# Fitting a minibinder to the strands of a DUF5606 protein

The binder covers a patch of beta strands and adjoining loops on a DUF5606 domain-containing protein from Bacteroidales. This surface mixes small and hydrophobic residues with polar and charged ones, and the binder is a helical miniprotein of 88 residues. All structures and outcomes here are computed predictions, not laboratory measurements.

Target sequence: MKDTILSISGRPGLFRLVAQGHGNLIIENILDKKRSAAGGRDRVTSLNDVSMYTDEDDVALTQVFENIFKATEGKKASIDYKRASEAEIRDFMATALPNYDRDRVHVSDMRKLAQWYNILIEAGVTEFADEAPATEDNE

Starting binder: GPDFDSLSEKQKERLVELLREDPEMYRYFKKTARKNGITEEELKEIRDDLEQYLNFGMYAYYNAEELLGEDAEAFEELYEKIFKKAQQ

This is the structural model for those sequences.
């Protein structure tokens, strides 16, 4: 993904990092475009740095989003992450990452994946995996 | 400069209240907000949230030269004055 995308515990939605200094952040909700501030007491996760367990090497979350994007032909996943049965969520997960680690990846993680993917699509994100040449400065 | 890690929760609340009350401080914060694409409505929402206003103020302080240019020294002095008052 081109932007740094954040999840913040207790704050609904996903956020783009706008600016930072000394651990203080200016962020923008990627759907409603409202800007706000966060800091060192917030539990911030960068989606760009998340990986998912497999039965081989871990896979970057950005690659999992790319897999879903290809399978849906760039559309939202049709699954209702909140109301879908565990069987439906597991079927979705098998499309996203067929060799996911069935013991370590929990249904709640899979629901979150579906939720995040649909937020990103609604926000207009179309490129997930980083295709730039590898460098020390690459995000 | 300000030692934010030394503030108790009560002192943080006092700092935020003092920052909210100072019209000159709010003028600087509006300029900082504008430089970061934050609307005045959004700034008011940040101001109403204690943790967000602390974080926004710290951001503005640490980046004052970049954001405020020739106003940076005056802003930093005012912020430091208010910070010391909150510690009392």
């Amino acid at each position: 993904m081109k932007d740094t995308i954040l999840s913040i515990s207790g704050r609904p939605g996903l956020f783009r990092l706008v600016a930072q200094g000394h651990g203080n952040l200016i962020i923008e909700n990627i759907l409603d475009k409202k800007r706000s501030a966060a800091g060192g007491r917030d539990r911030v996760t960068s989606l760009n740095d998340v990986s998912m367990y497999t039965d081989e090497d871990d896979v970057a979350l950005t690659q999992v989003f790319e897999n879903i994007f290809k399978a849906t032909e760039g559309k939202k996943a049709s699954i209702d992450y909140k109301r879908a049965s565990e069987a439906e969520i597991r079927d979705f997960m098998a499309t996203a990452l067929p060799n996911y680690d069935r013991d370590r990846v929990h249904v709640s993680d899979m629901r979150k994946l579906a939720q995040w993917y649909n937020i990103l699509i609604e926000a207009g994100v179309t490129e997930f995996a980083d295709e730039a040449p590898a460098t020390e400065d690459n995000e | 400069g300000p030692d934010f890690d030394s503030l108790s929760e009560k002192q943080k609340e006092r700092l935020v209240e003092l920052l909210r009350e100072d019209p000159e401080m709010y003028r600087y914060f509006k300029k900082t907000a504008r430089k970061n694409g934050i609307t005045e409505e959004e700034l008011k929402e940040i101001r109403d949230d204690l943790e967000q206003y602390l974080n926004f103020g710290m951001y503005a302080y640490y980046n004052a030269e970049e954001l405020l240019g020739e106003d940076a020294e005056a802003f930093e002095e005012l912020y430091e004055k208010i910070f010391k008052k909150a510690q009392q």

Each mutant is built on the current lead, the best design so far, and compared with it. Substitutions always refer to the binder.

## 1. Y53M and Y62T

What follows from replacing two helix 4 tyrosines, when Tyr53 has no lasting target contact and Tyr62 rests against target His22? Probably stronger engagement, and this mutant becomes the current lead.

Met53 also lacks a steady partner, Thr62 only grazes His22, and binder Tyr59 gains contact with target Gly21. The helix may settle differently, but neither substitution can be credited alone.

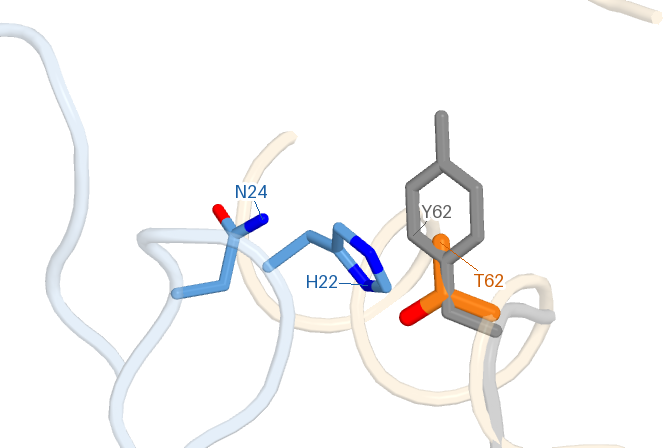
Y62T beside target His22 and Asn24, with the old side chain gray, the new one orange and target residues blue. The close-ups each come from a single predicted structure, whose polar contacts are dashed; only those that persist from model to model count as bonds in the text.

## 2. E51R and F56L

In helix 4, Glu51 forms a salt bridge with target Arg41, and Phe56 lies against target Ile26. Does substituting both damage binding? It does; predicted binding suffers, and the pair is dropped.

Arg51 touches Arg41 without a salt bridge, while Leu56 only brushes target Ile26 and Ala37. Like-charge repulsion and thinner packing could each contribute.

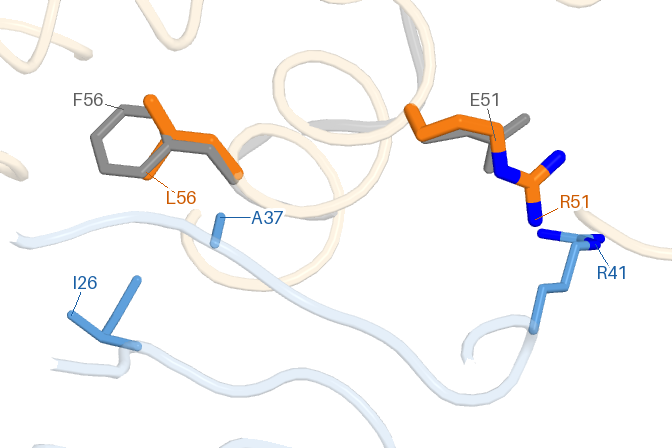
F56L and E51R with target Ile26, Ala37 and Arg41.

## 3. E9Q, E42Y, N55S and F56M

Glu9 in helix 1 pairs with target Arg41. Glu42 in helix 3 lies against target Lys34 and Arg35, hydrogen bonding to the latter's backbone. In helix 4, Asn55 meets target Ala37 and Ala38, and Phe56 meets target Ile26. Would you expect these substitutions to help? No, they should greatly hinder engagement, and the current lead stays.

The mutant has no reliable predicted placement. Losing two acids beside basic target residues is one possible cause.

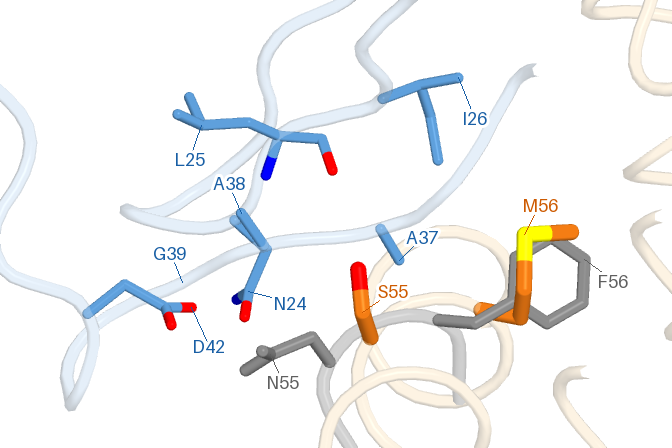
N55S and F56M, overlaid on the earlier design's pose, near target Asn24, Ile26, Ala37 and Ala38.

## 4. E9D, I46F, Q52F and N55D

Glu9 pairs with target Arg41, and Ile46 in helix 3 touches target Ser36. In helix 4, Gln52 hydrogen bonds to the backbone of target Ala37, while Asn55 contacts that residue and Ala38. Which way do these substitutions push predicted binding? Sharply downward, so none is kept.

The binding arrangement becomes uncertain. Two phenylalanines may crowd the target strand, though no single substitution can be blamed.

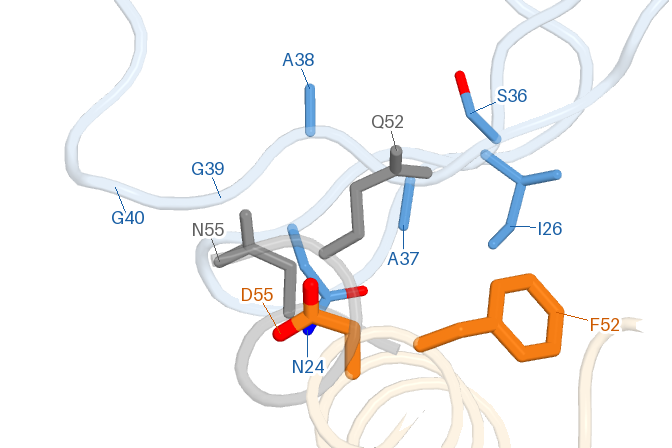
N55D and Q52F near target Asn24, Ser36, Ala37 and Ala38.

## 5. N36D, G37Y, E42Y and F56W

Binder Asn36 in helix 2 touches target Ile26 and makes a backbone hydrogen bond to target Arg35, which the binder's loop residue Gly37 grazes. Glu42 holds target Lys34 and Arg35, and Phe56 meets Ile26. What is the consequence of replacing all four? Probably much weaker engagement, leaving the current lead in place.

No dependable complex emerges. Three larger aromatic side chains may be more than this interface can accommodate.

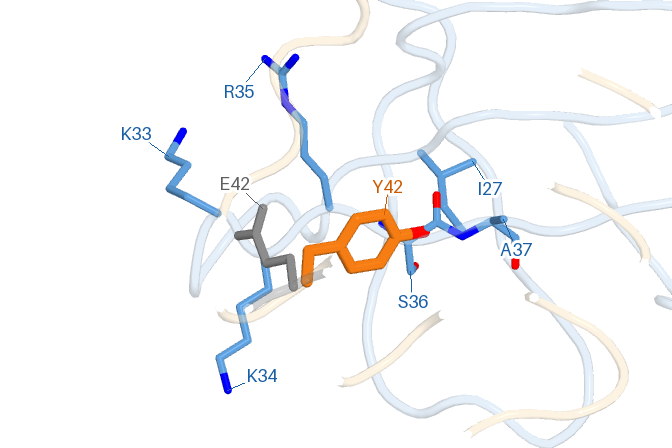
E42Y, overlaid on the earlier design's pose, near target Lys34, Arg35 and Ser36.

## 6. E51D

Does shortening Glu51, the helix 4 partner of target Arg41, damage binding? It doesn't; predicted binding is about the same, and the current lead keeps Glu51.

Asp51 preserves the salt bridge, probably because the flexible arginine can reach either acid.

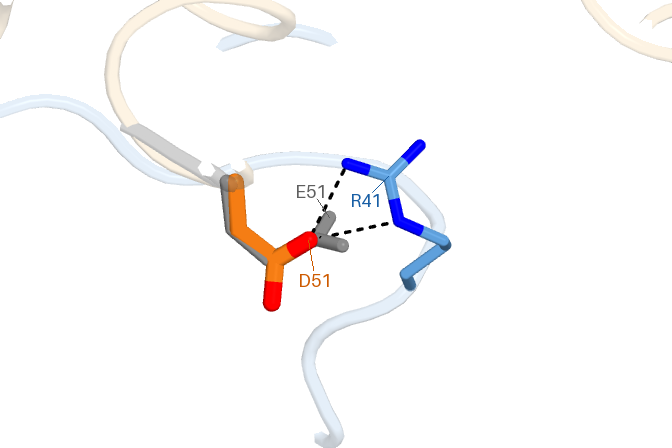
E51D with target Arg41.

## 7. E9D, I38A, E45L and Q52M

Glu9 pairs with target Arg41, and Glu45 in helix 3 with target Lys34. The binder's loop residue Ile38 covers target Ile26 and Arg35, while Gln52 bonds to the backbone of target Ala37. Should these substitutions help? No, they are expected to hinder engagement severely, and are discarded.

The binder cannot be placed with confidence. Lost packing, charge pairing and hydrogen bonding are all plausible causes.

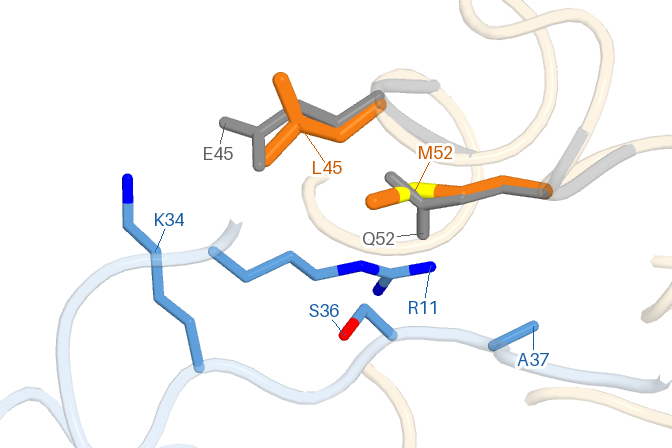
Q52M and E45L, overlaid on the earlier design's pose, with target Arg11, Lys34, Ser36 and Ala37.

## 8. E51N

In which direction does binding move when Glu51, salt-bridged to target Arg41, becomes a neutral asparagine? Strongly upward in the prediction, making this mutant the current lead.

Asn51 trades the salt bridge for a hydrogen bond to target Asp42. A short amide can donate to that carboxylate, whereas glutamate and aspartate would repel it, which may explain the gain.

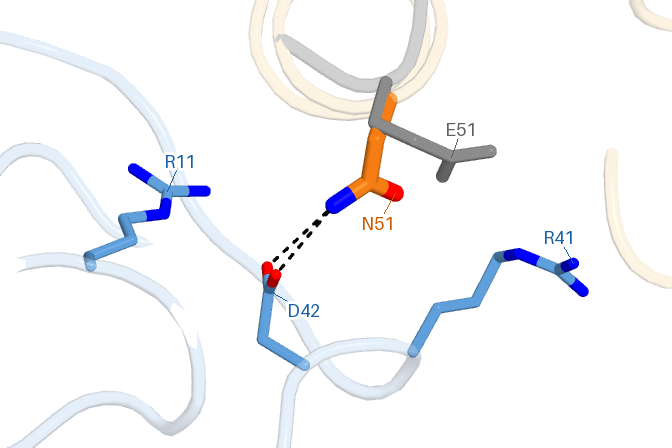
E51N with target Arg11, Arg41 and Asp42.

## 9. M58Q

Met58 in helix 4 leans on target Asn24. What does glutamine here mean for engagement? Probably a large weakening, so the current lead is unchanged.

Gln58 touches Asn24 and hydrogen bonds to it, but binder Asn55 loses its own bond to that residue. Packing against target Ala37 also passes from binder Gln52 to Asn55. The amides at 55 and 58 may be competing for one partner.

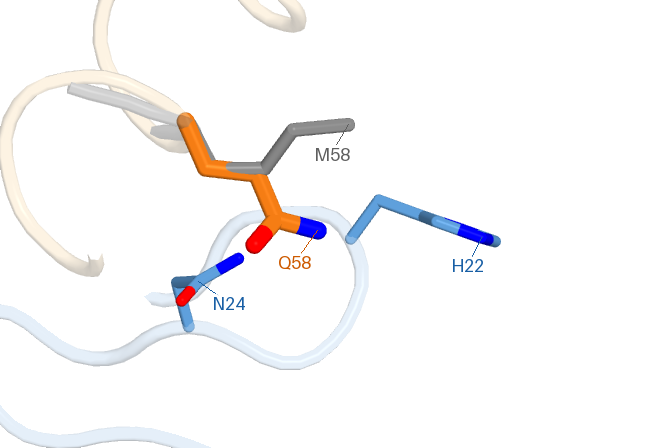
M58Q with target His22 and Asn24.

## 10. L50E, N55A, M58Q and Y59F

Along helix 4, Leu50 has no steady target partner, Asn55 bonds to target Asn24 and touches target Ala38, Met58 meets Asn24, and Tyr59 covers target Ala19, Gln20 and Ile26. Does this set damage binding? It doesn't; modelled binding improves, and all four substitutions are carried forward.

Glu50 skims target Arg41, Ala55 fits against target Ala37 and Ala38, and Gln58 bonds to Asn24. Phe59 adds target Gly21 and Asn24 to the ring's contacts, although binder Gln52 loses its packing against Ala37. Since M58Q alone fares poorly, context appears to matter: alanine at 55 may remove the competition for Asn24.

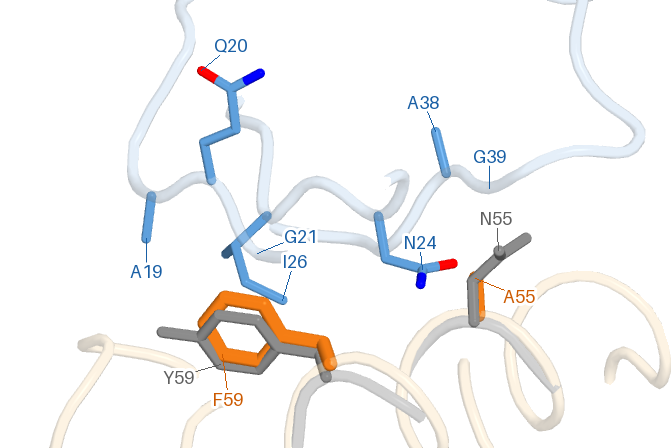
Y59F and N55A with target Ala19, Gln20, Gly21, Asn24, Ile26 and Ala38.

## 11. E42K and Q52H

Binder Glu42 and Gln52 bond to the target backbone at Arg35 and Ala37 respectively, and Glu42 also lies against target Lys34. Would you expect replacing them to help? No, it should hinder engagement greatly, and both residues stay.

The predicted placement is too uncertain to give contacts. The new lysine may be repelled by the basic strand, and histidine may miss the bond that glutamine makes.

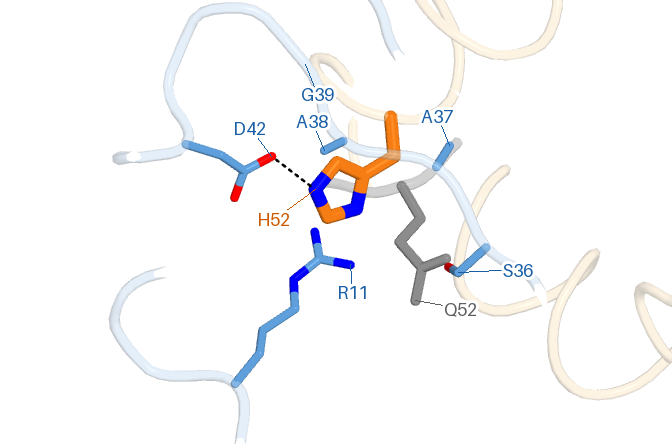
Q52H near target Arg11, Ser36, Ala37 and Ala38.

## 12. Q52W

Where does binding go when only Gln52, with its bond to the backbone of target Ala37, is replaced by tryptophan? Steeply downward, as computed, so the mutant is set aside.

Trp52 lies against target Arg11 and the backbone bond disappears. The bulky ring's new contact apparently cannot compensate for a well-placed amide.

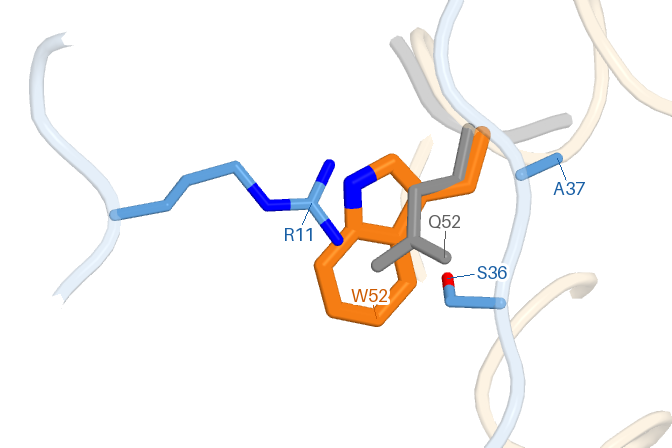
Q52W with target Arg11, Ser36 and Ala37.

## 13. N36L, K44E, F56Y and N63E

Binder Asn36 and Phe56 both touch target Ile26, and Asn36 has a backbone bond to target Arg35. Lys44 in helix 3 has no lasting target contact, and Asn63 in helix 4 grazes target Gln20 and Gly21. What follows from these substitutions? Probably stronger engagement, and the mutant becomes the current lead.

Leu36 keeps both interactions, Glu44 finds no steady partner, and Tyr56 only brushes target Ile26 and Ala37. Glu63 settles against Gly21, and binder Gln58 gains packing against target Asn24. Leucine may suit the hydrophobic Ile26 better, but its contribution is not isolated.

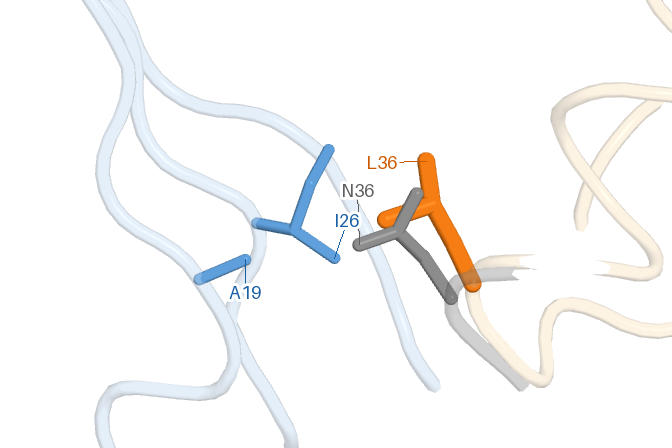
N36L with target Ala19 and Ile26.

## 14. E45D, I46S, A55S and F59L

In helix 3, Glu45 pairs with target Lys34 and Ile46 meets target Ser36. In helix 4, Ala55 touches target Ala37 and Ala38, and Phe59 spans target Ala19, Gln20, Gly21, Asn24 and Ile26. Does changing them damage binding? It does; predicted binding suffers heavily, and the current lead stands.

Asp45 loses the salt bridge and Ser46 makes only glancing contacts. Leu59 gains target Leu25 but gives up Ala19 and Gly21, and binder Glu63 also leaves Gly21. These losses seem to outweigh Ser55's added contact with Asn24 and its bond to the backbone of target Gly39.

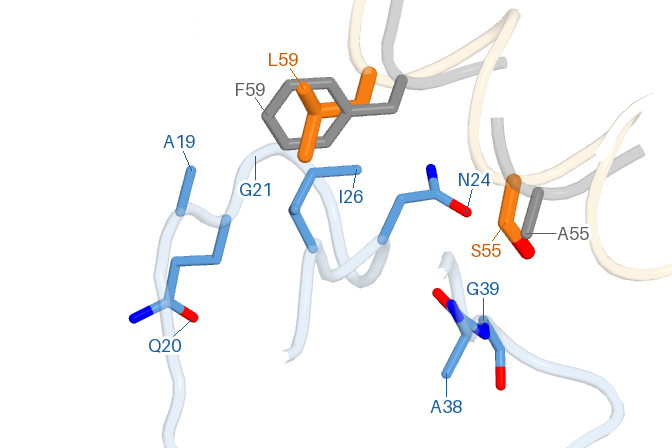
F59L and A55S near target Ala19, Gly21, Asn24, Ile26 and Gly39.

## 15. E42D and E45D

Binder Glu42 rests on target Lys34 and Arg35, bonding to the latter's backbone, while Glu45 pairs with Lys34. Should shortening both acids help? No, predicted engagement seems unaffected, and the glutamates stay.

Both aspartates form salt bridges with Lys34, and the backbone bond survives. In this setting, charge appears to matter more than length.

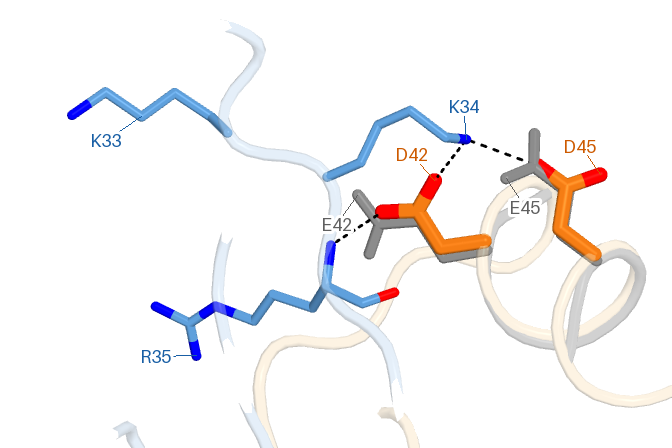
E42D and E45D with target Lys33, Lys34 and Arg35.

## 16. E42K and E45I

Which way does binding move when the same glutamates, facing target Lys34 and Arg35, become lysine and isoleucine? Far downward, by prediction, and neither substitution is kept.

No trustworthy arrangement is found. Removing two negative charges and adding a positive one probably sets helix 3 against this basic strand.

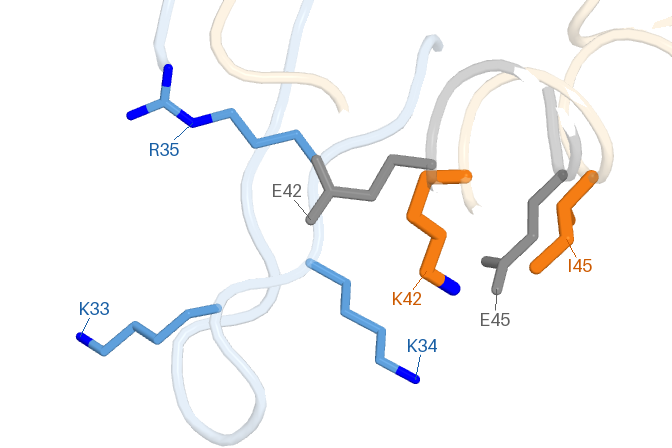
E42K and E45I with target Lys33, Lys34 and Arg35.

## What does this target want from a binder?

The best design is mutant 13, which has a confidently modelled interface and is predicted to bind far better than the start. It carries N36L, K44E, L50E, E51N, Y53M, N55A, F56Y, M58Q, Y59F, Y62T and N63E.

Final binder: GPDFDSLSEKQKERLVELLREDPEMYRYFKKTARKLGITEEELEEIRDDENQMLAYGQFAYTEAEELLGEDAEAFEELYEKIFKKAQQ

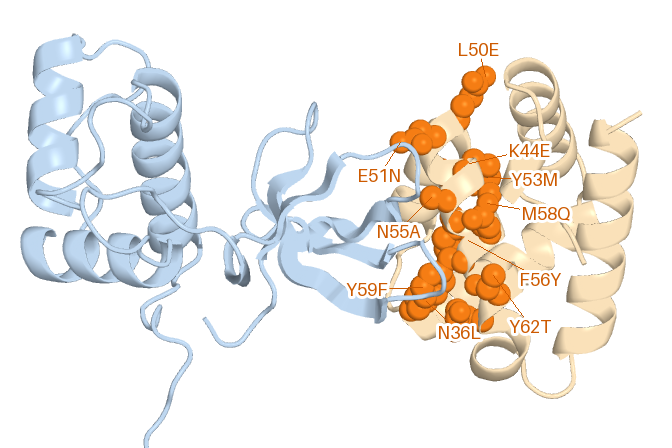
The final complex, with the target pale blue, the binder pale orange and side chains that differ from the start as orange spheres.

The predictions favor hydrophobic cover for target Ile26, supplied by binder Leu36, Ile38 and Phe59, with Ile46 against target Ser36. Around this, they favor acids at binder positions 42 and 45, facing target Lys34 and Arg35, while binder Glu9 retains its pairing with target Arg41.

The clearest evidence, from single substitutions, supports two neutral amides: Asn51 for target Asp42 and Gln52 for the backbone of target Ala37. Gln58 suits target Asn24 in a combination that includes the small Ala55, but not as a lone substitution beside Asn55.

The predictions disfavor a bulky ring at binder position 52. With less certainty, because these substitutions come in groups, they also disfavor lysine or tyrosine at 42, arginine at 51, nonpolar residues at 45, and trimming the hydrophobic side chains at 38, 46 and 59.